The starting design is a nanobody that sits against the ribonucleotide reductase stimulatory protein from Bacilli, mainly through CDR2 and CDR3. Every structure and binding effect described here is a computed prediction, not a measurement.

Target sequence: MLVVYYSLTGNVKEFVSKLKYESLEINSTNPFKRIHRNYVLIAPTYEYEATEPMYEFIECNDIANFKGVIGSGEFNFNEDYIFTAKDISKRYNVPLLADFEKNGSANDVSKIIREIDIIATT

Starting nanobody, numbered sequentially along its chain: QVKLEESGGGLVQAGGSLRLSCAASGRTLSSFAVGWFRQTPGKERELVAAIMRITGMTHYADSVKGRFTISRDNAKSTVYLQMNSLKPEDTAVYYCAAFDPSEDFDYWGPGTQVTVSS

Computed backbone of the complex, before any changes:
Amino acid sequence: MLVVYYSLTGNVKEFVSKLKYESLEINSTNPFKRIHRNYVLIAPTYEYEATEPMYEFIECNDIANFKGVIGSGEFNFNEDYIFTAKDISKRYNVPLLADFEKNGSANDVSKIIREIDIIATT
Amino acid sequence: QVKLEESGGGLVQAGGSLRLSCAASGRTLSSFAVGWFRQTPGKERELVAAIMRITGMTHYADSVKGRFTISRDNAKSTVYLQMNSLKPEDTAVYYCAAFDPSEDFDYWGPGTQVTVSS
Repeated sequence: MLVVYYSLTGNVKEFVSKLKYESLEINSTNPFKRIHRNYVLIAPTYEYEATEPMYEFIECNDIANFKGVIGSGEFNFNEDYIFTAKDISKRYNVPLLADFEKNGSANDVSKIIREIDIIATT
Repeated sequence: QVKLEESGGGLVQAGGSLRLSCAASGRTLSSFAVGWFRQTPGKERELVAAIMRITGMTHYADSVKGRFTISRDNAKSTVYLQMNSLKPEDTAVYYCAAFDPSEDFDYWGPGTQVTVSS
């Protein structure tokens, strides 16, 4: 399973460095890379304009290969917690697999590895 | 296959407007994410604007926000770039690109020159 991610502050990039998977960072100035394989997306939560490269990446690739989205956020946003990942899940009809705050805890790492391994076998 | 052709480039005075067209033949552009790029000599191509195939969402480079508008006419298999309030720094060759999820390569038009004089 490929872990595709977008990182604006470095939090998501740091979290991904703790995972065991091959990863790809979305290039904000050229998000149009094709990958032709199954992936999950780790999405930060920001204003819509800052997150546009993720939508461009998704729409340049086969939706059938997009297996789920994981949200990075901050719990103090209440109903707005991980709204970017929730929006992506809704727009593309993909499962919201997991979430974590900031750069993630050791428990978040273990949980997310388990979720990715499960989706990789289905 | 798809073939892209840009049109509508030319010479315009600063503050003026141009409308670029990207016409496709072969396949309809509704199957692609479509972008406008520009390039000046000695620099890499940069994204100017994009329009998504599934959601229809648009993206603009910061340098053109509020001045440029991308739009799509699926019936004509054409994507447009309306360029208003043009500046000398907008001078470039403008390329249309289409991104097919099933292909490893991108479709590009030959480009159209836009020159903005002061």

CDR2 lies along a target helix bearing E52, E56 and E59. CDR3 reaches the target's C60 and loop residues R34, H36 and N61, while framework residues F37 and L47 rest against target F32.

## Round 1: T55 and E103

T55->H with E103->Y weakens predicted binding. In the parent sequence, T55 hydrogen-bonds to target E59 through both backbone and side chain, and E103's backbone bonds to target R34 and H36. Bulky rings may disturb either spot, but the variant has no reliable pose to show which.

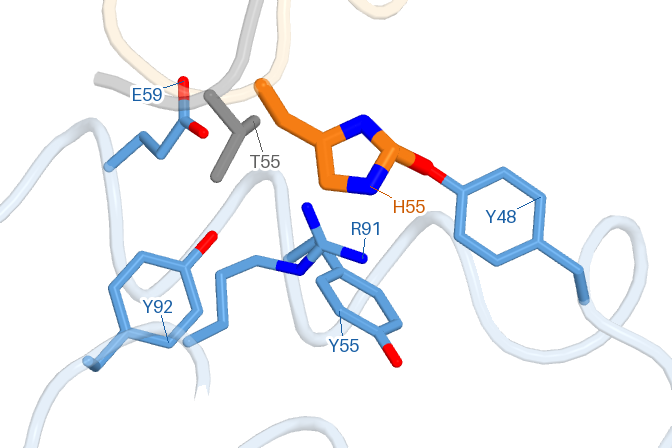
T55->H near target Y55, E59, R91 and Y92, with the old side chain gray, the new one orange and target residues blue. In every panel, a dashed line is a polar contact in that particular model; the text counts only contacts that most of the models share.

## Round 2: I54

I54->D gives a poorer predicted binder. The isoleucine nestles against target E59, I63 and Y92. No dependable pose emerges for aspartate, which plausibly removes hydrophobic contact while putting negative charge beside a glutamate.

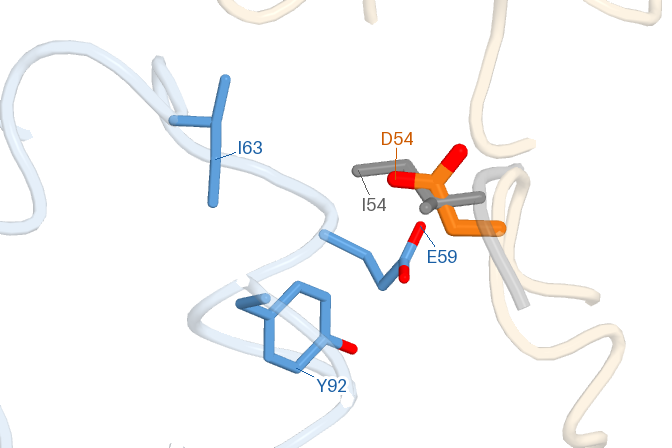
I54->D with target E59, I63 and Y92.

## Round 3: I54 again

I54->V is computed to be unfavorable, and its placement is uncertain. Valine is hydrophobic but one carbon smaller, which suggests that contact with target I63 and Y92 needs isoleucine's full reach.

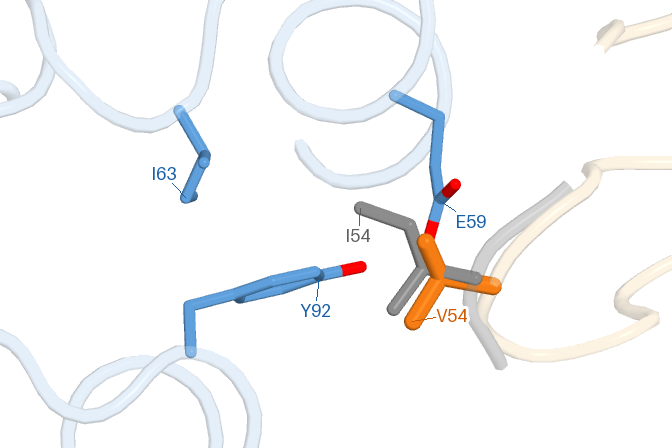
I54->V beside target E59, I63 and Y92.

## Round 4: T58 and D100

With T58->H and D100->W, predicted binding is weaker. T58 only grazes target E52, while D100's backbone hydrogen-bonds to target R34. Tryptophan might distort that stretch of CDR3, though without a credible pose neither replacement can be singled out.

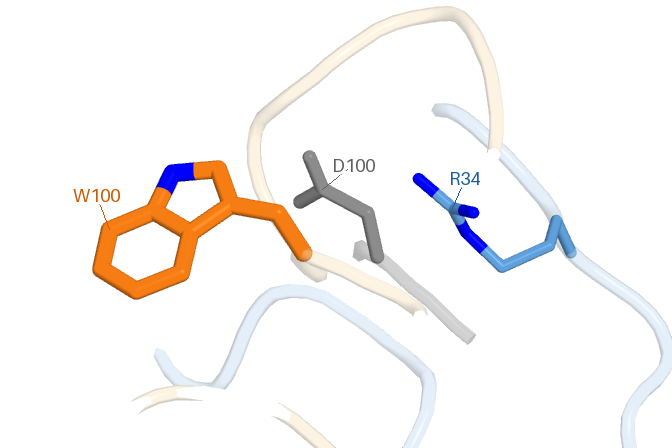
D100->W next to target R34.

## Round 5: R53 and F99

R53->Y with F99->Y makes a far better predicted binder, which becomes the parent sequence. Y53 keeps the backbone bond and packing with target E59, but gives up arginine's bonds to the backbone of target E59 and N61. Y99 still touches target C60 and trades target F32 for R34, whose flat charged group can suit an aromatic neighbor.

Elsewhere, binder M52, M57 and H59 gain contact with target C60, E52 and F32, respectively, while binder F37, T55 and M57 leave target F32, Y92 and R91. The gain may reflect this resettling and belongs to the pair of replacements.

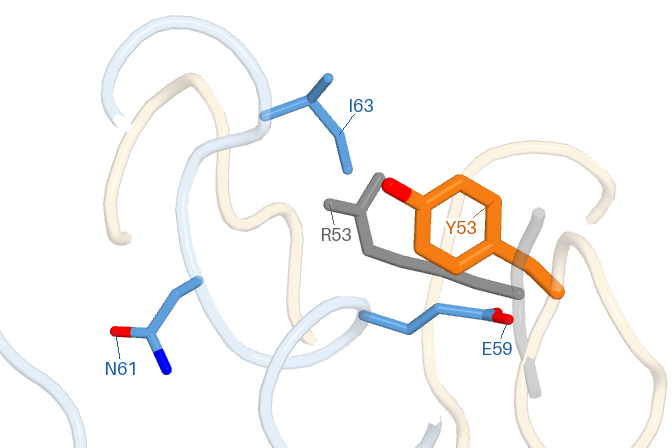
R53->Y among target E59, N61 and I63.

## Round 6: Y99

Predicted binding is much weaker after Y99->G, and no convincing pose remains. Glycine removes the ring lying against target R34 and C60 and loosens the backbone, and either change could undermine CDR3.

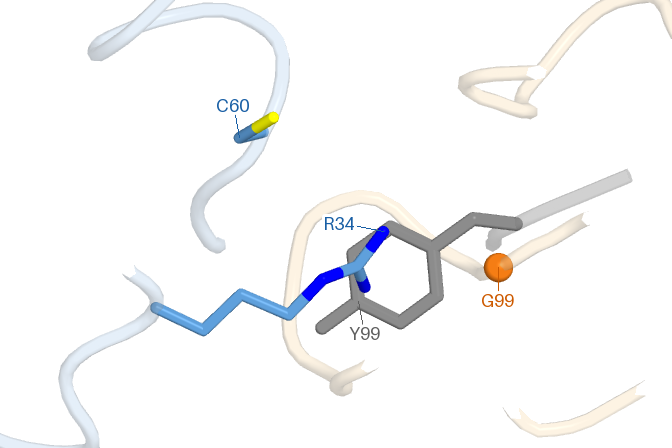
Y99->G with target R34 and C60.

## Round 7: S102

S102->G is computed to be strongly unfavorable, leaving the pose unresolved. Serine merely brushes target D62, so contacts do not explain the result. Added flexibility in CDR3 is one possibility.

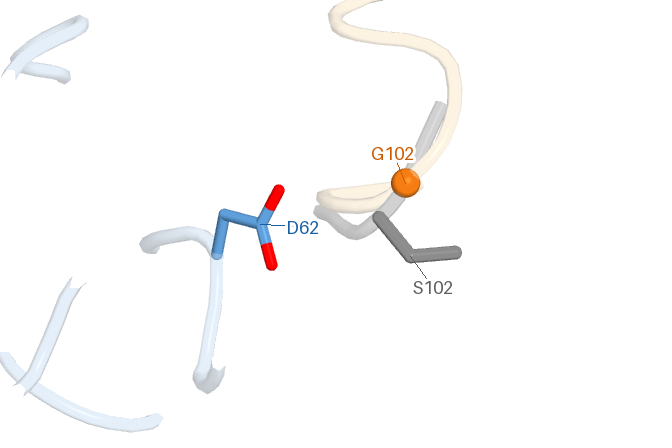
S102->G near target D62.

## Round 8: Y53 and I54

Y53->E plus I54->P yields a much poorer predicted binder. Both parent residues make backbone hydrogen bonds to target E59. Proline has no amide hydrogen to donate and glutamate could repel E59, but no trustworthy pose confirms either idea.

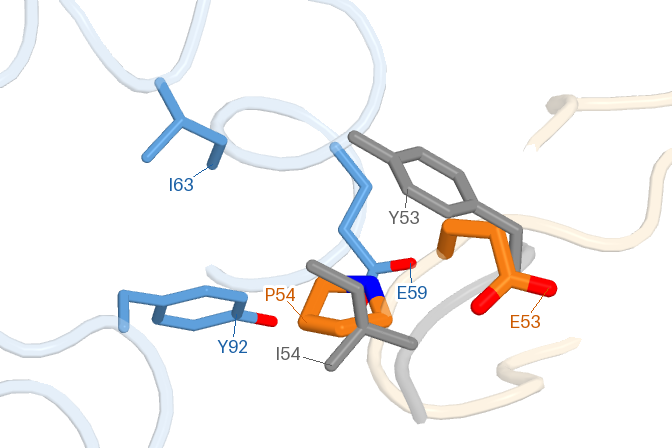
Y53->E and I54->P laid onto the parent's pose, with target E59, I63 and Y92.

## Round 9: Y53 and Y99

Y53->W and Y99->E greatly weaken predicted binding, and the variant cannot be placed reliably. Tryptophan may be too large beside target E59. Glutamate could in principle pair with target R34, but sacrifices the ring that also covers target C60.

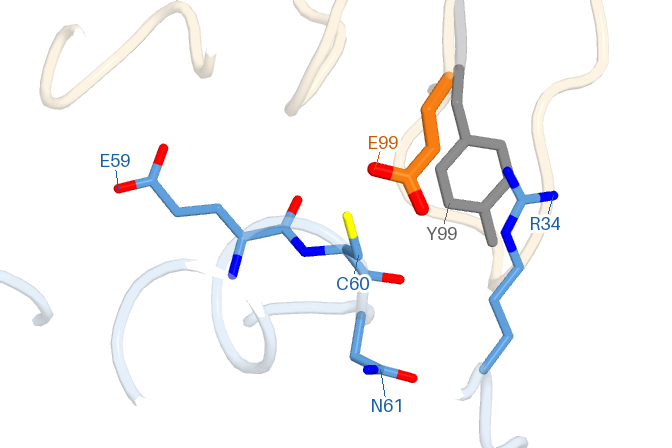
Y99->E laid onto the parent's pose, near target R34, E59, C60 and N61.

## Round 10: Y53

Y53->F is a far poorer predicted binder, with no settled pose. Only the hydroxyl is removed, so it appears to matter. The contacts do not say why, since Y53's hydrogen bond to target E59 comes from its backbone.

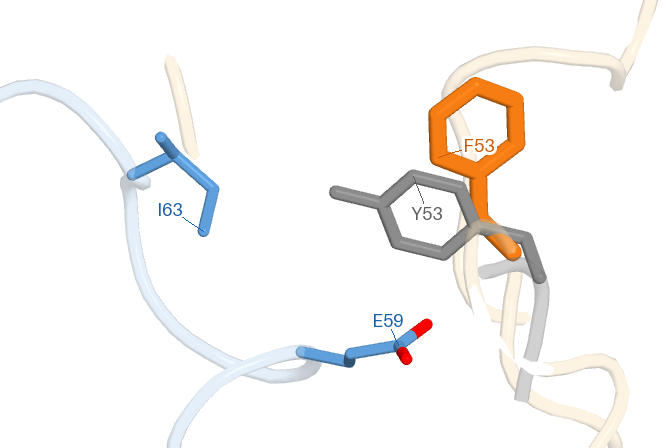
Y53->F beside target E59 and I63.

## Round 11: M57 and S102

M57->I with S102->T strengthens predicted binding, and both are carried forward. I57 keeps methionine's contacts with target E52 and Y55 and adds E56, so a stiffer, branched side chain may fit this helix better. T102, like serine, only skims target D62. Binder H59 gains a hydrogen bond to target E56, while binder P101 slips off target C60. Neither replacement is tested alone.

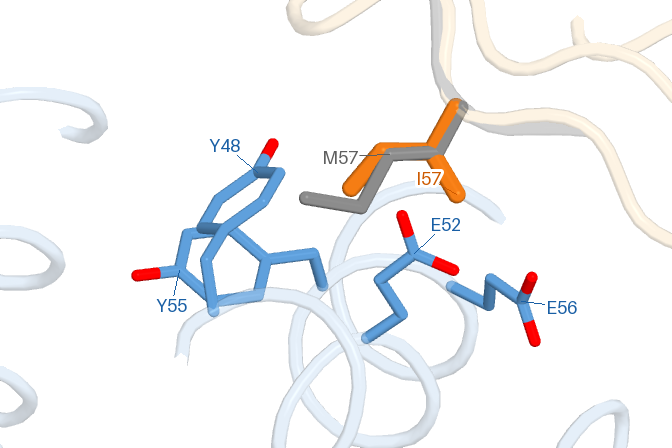
M57->I with target Y48, E52, Y55 and E56.

## Round 12: A33

A33->V is computed to be favorable and joins the parent sequence. Alanine in CDR1 hardly reaches target E59 and C60, whereas valine packs against C60, probably filling a small gap with nonpolar surface. Binder P101 also returns to C60, although binder H59 loses its bond to target E56.

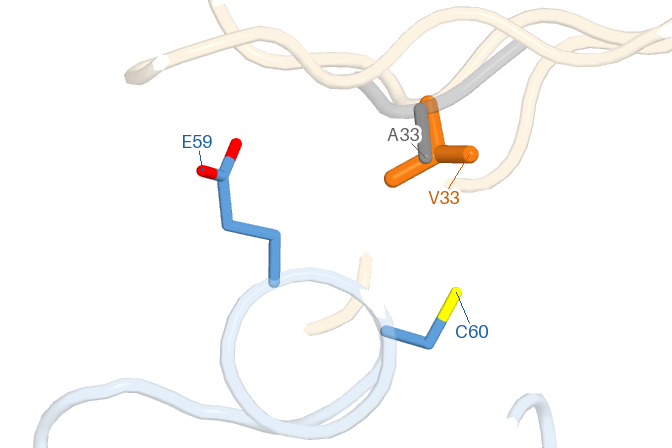
A33->V near target E59 and C60.

## Round 13: Y53 and Y99

Predicted binding is far weaker with Y53->V and Y99->H. Valine offers neither ring nor hydroxyl beside target E59, and histidine presents a smaller, more polar ring to target R34 and C60. The pose is too uncertain to separate their effects.

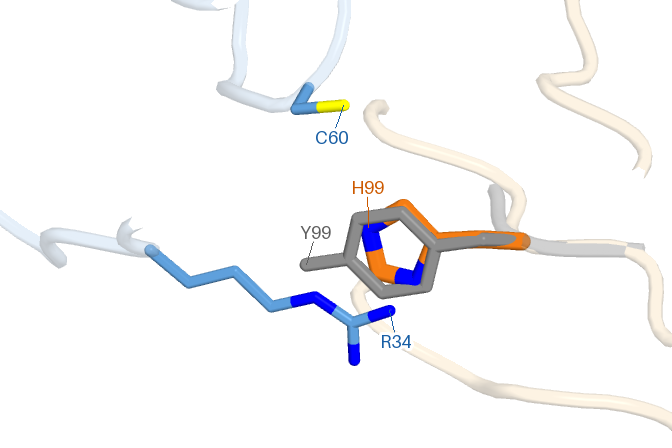
Y99->H laid onto the parent's pose, with target R34 and C60.

## Round 14: Y53 and Y99

Y53->K with Y99->I is computed to be highly unfavorable. Despite its complementary charge, K53 keeps only the backbone bond to target E59, and I99 leaves target C60 and scarcely meets R34. Binder I54 loses target I63, and binder D104 loses target H36. New contacts from binder V33 and H59 to target E59 and E56 apparently cannot compensate.

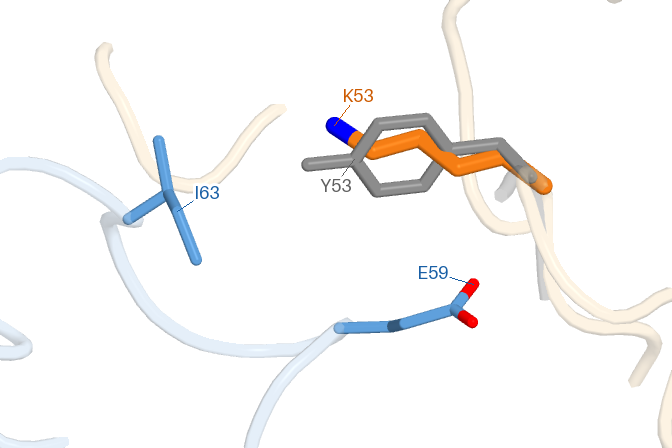
Y53->K beside target E59 and I63.

## Round 15: T58 and D106

T58->F and D106->G produce a much poorer predicted binder. Position 58 stays at the fringe of target E52 and E56, while glycine abolishes the salt bridge to target R34. Binder Y99 now hydrogen-bonds to R34 but leaves target C60, and binder D104 releases target H36. Binder H59 and T102 gain contact with target E56 and D62. The lost salt bridge is a likely cause, though it is not isolated.

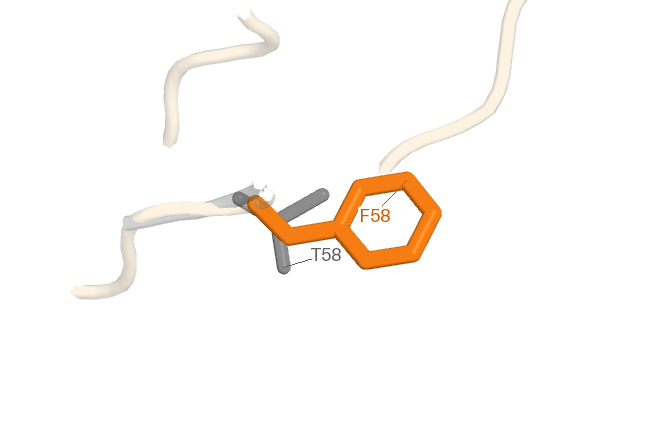
T58->F, with no target residue close enough to be drawn.

## Round 16: V33 and D104

V33->K plus D104->N leaves predicted binding much weaker, with no reliable pose. Lysine may be too long and polar for valine's place against target C60, and asparagine removes the charge from the residue that hydrogen-bonds to target H36.

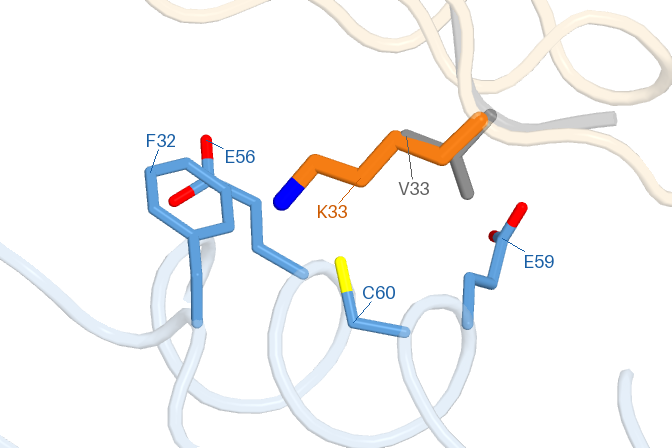
V33->K laid onto the parent's pose, among target F32, E56, E59 and C60.

## Round 17: Y53 and Y99

Y53->R with Y99->L is a far poorer predicted binder. R53 regains a bond to the backbone of target E59 but lacks tyrosine's packing, while L99 still touches target R34 and C60. Binder H59 and E103 gain bonds to target E56 and R34, yet binder D104 again loses target H36. Extra hydrogen bonds seem unable to make up for the tyrosines and that contact.

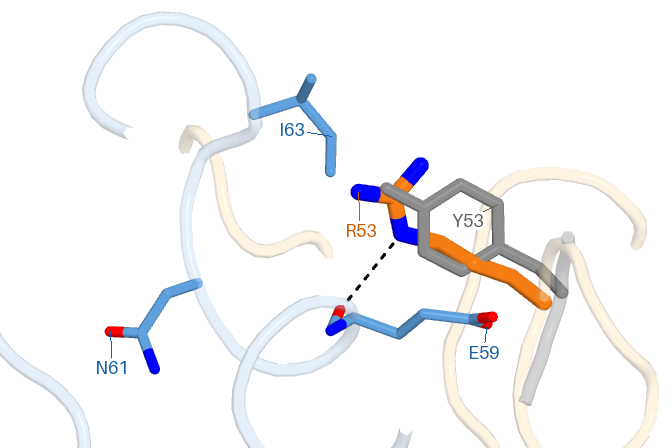
Y53->R with target E59, N61 and I63.

## What the target wants

The best design is the one from round 12, carrying A33->V, R53->Y, M57->I, F99->Y and S102->T. Its modelled interface is confident, and its predicted binding is far stronger than the starting design's.

Final sequence: QVKLEESGGGLVQAGGSLRLSCAASGRTLSSFVVGWFRQTPGKERELVAAIMYITGITHYADSVKGRFTISRDNAKSTVYLQMNSLKPEDTAVYYCAAYDPTEDFDYWGPGTQVTVSS

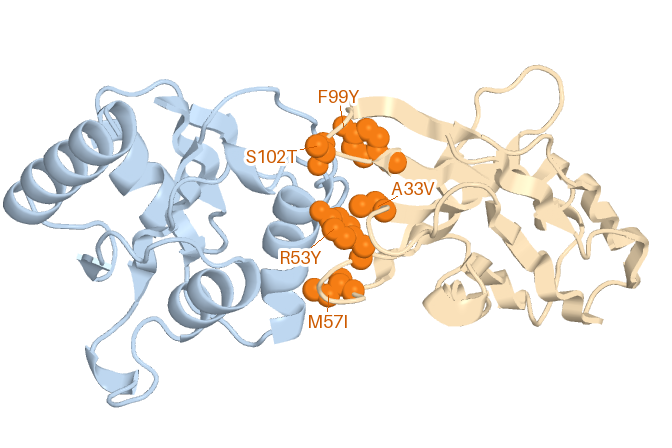
The final complex, with the target pale blue, the binder pale orange and side chains that differ from the start as orange spheres.

The predictions favor a CDR2 whose backbone at positions 53 to 55 hydrogen-bonds to target E59, with tyrosine at 53, isoleucine at 54 reaching target I63 and Y92, and threonine retained at 55. Target C60 is best surrounded by nonpolar surface, here from binder V33, M52, Y99 and P101. Binder I57 and T102 are favored as a pair.

On the target's loop, the predictions favor keeping binder Y99 and D106 against R34 and binder D104 against H36, although the aspartates are changed only alongside other replacements. They disfavor glycine at binder positions 99 and 102, a smaller or acidic side chain at 54, and every tested departure from the two tyrosines, even the loss of Y53's hydroxyl alone.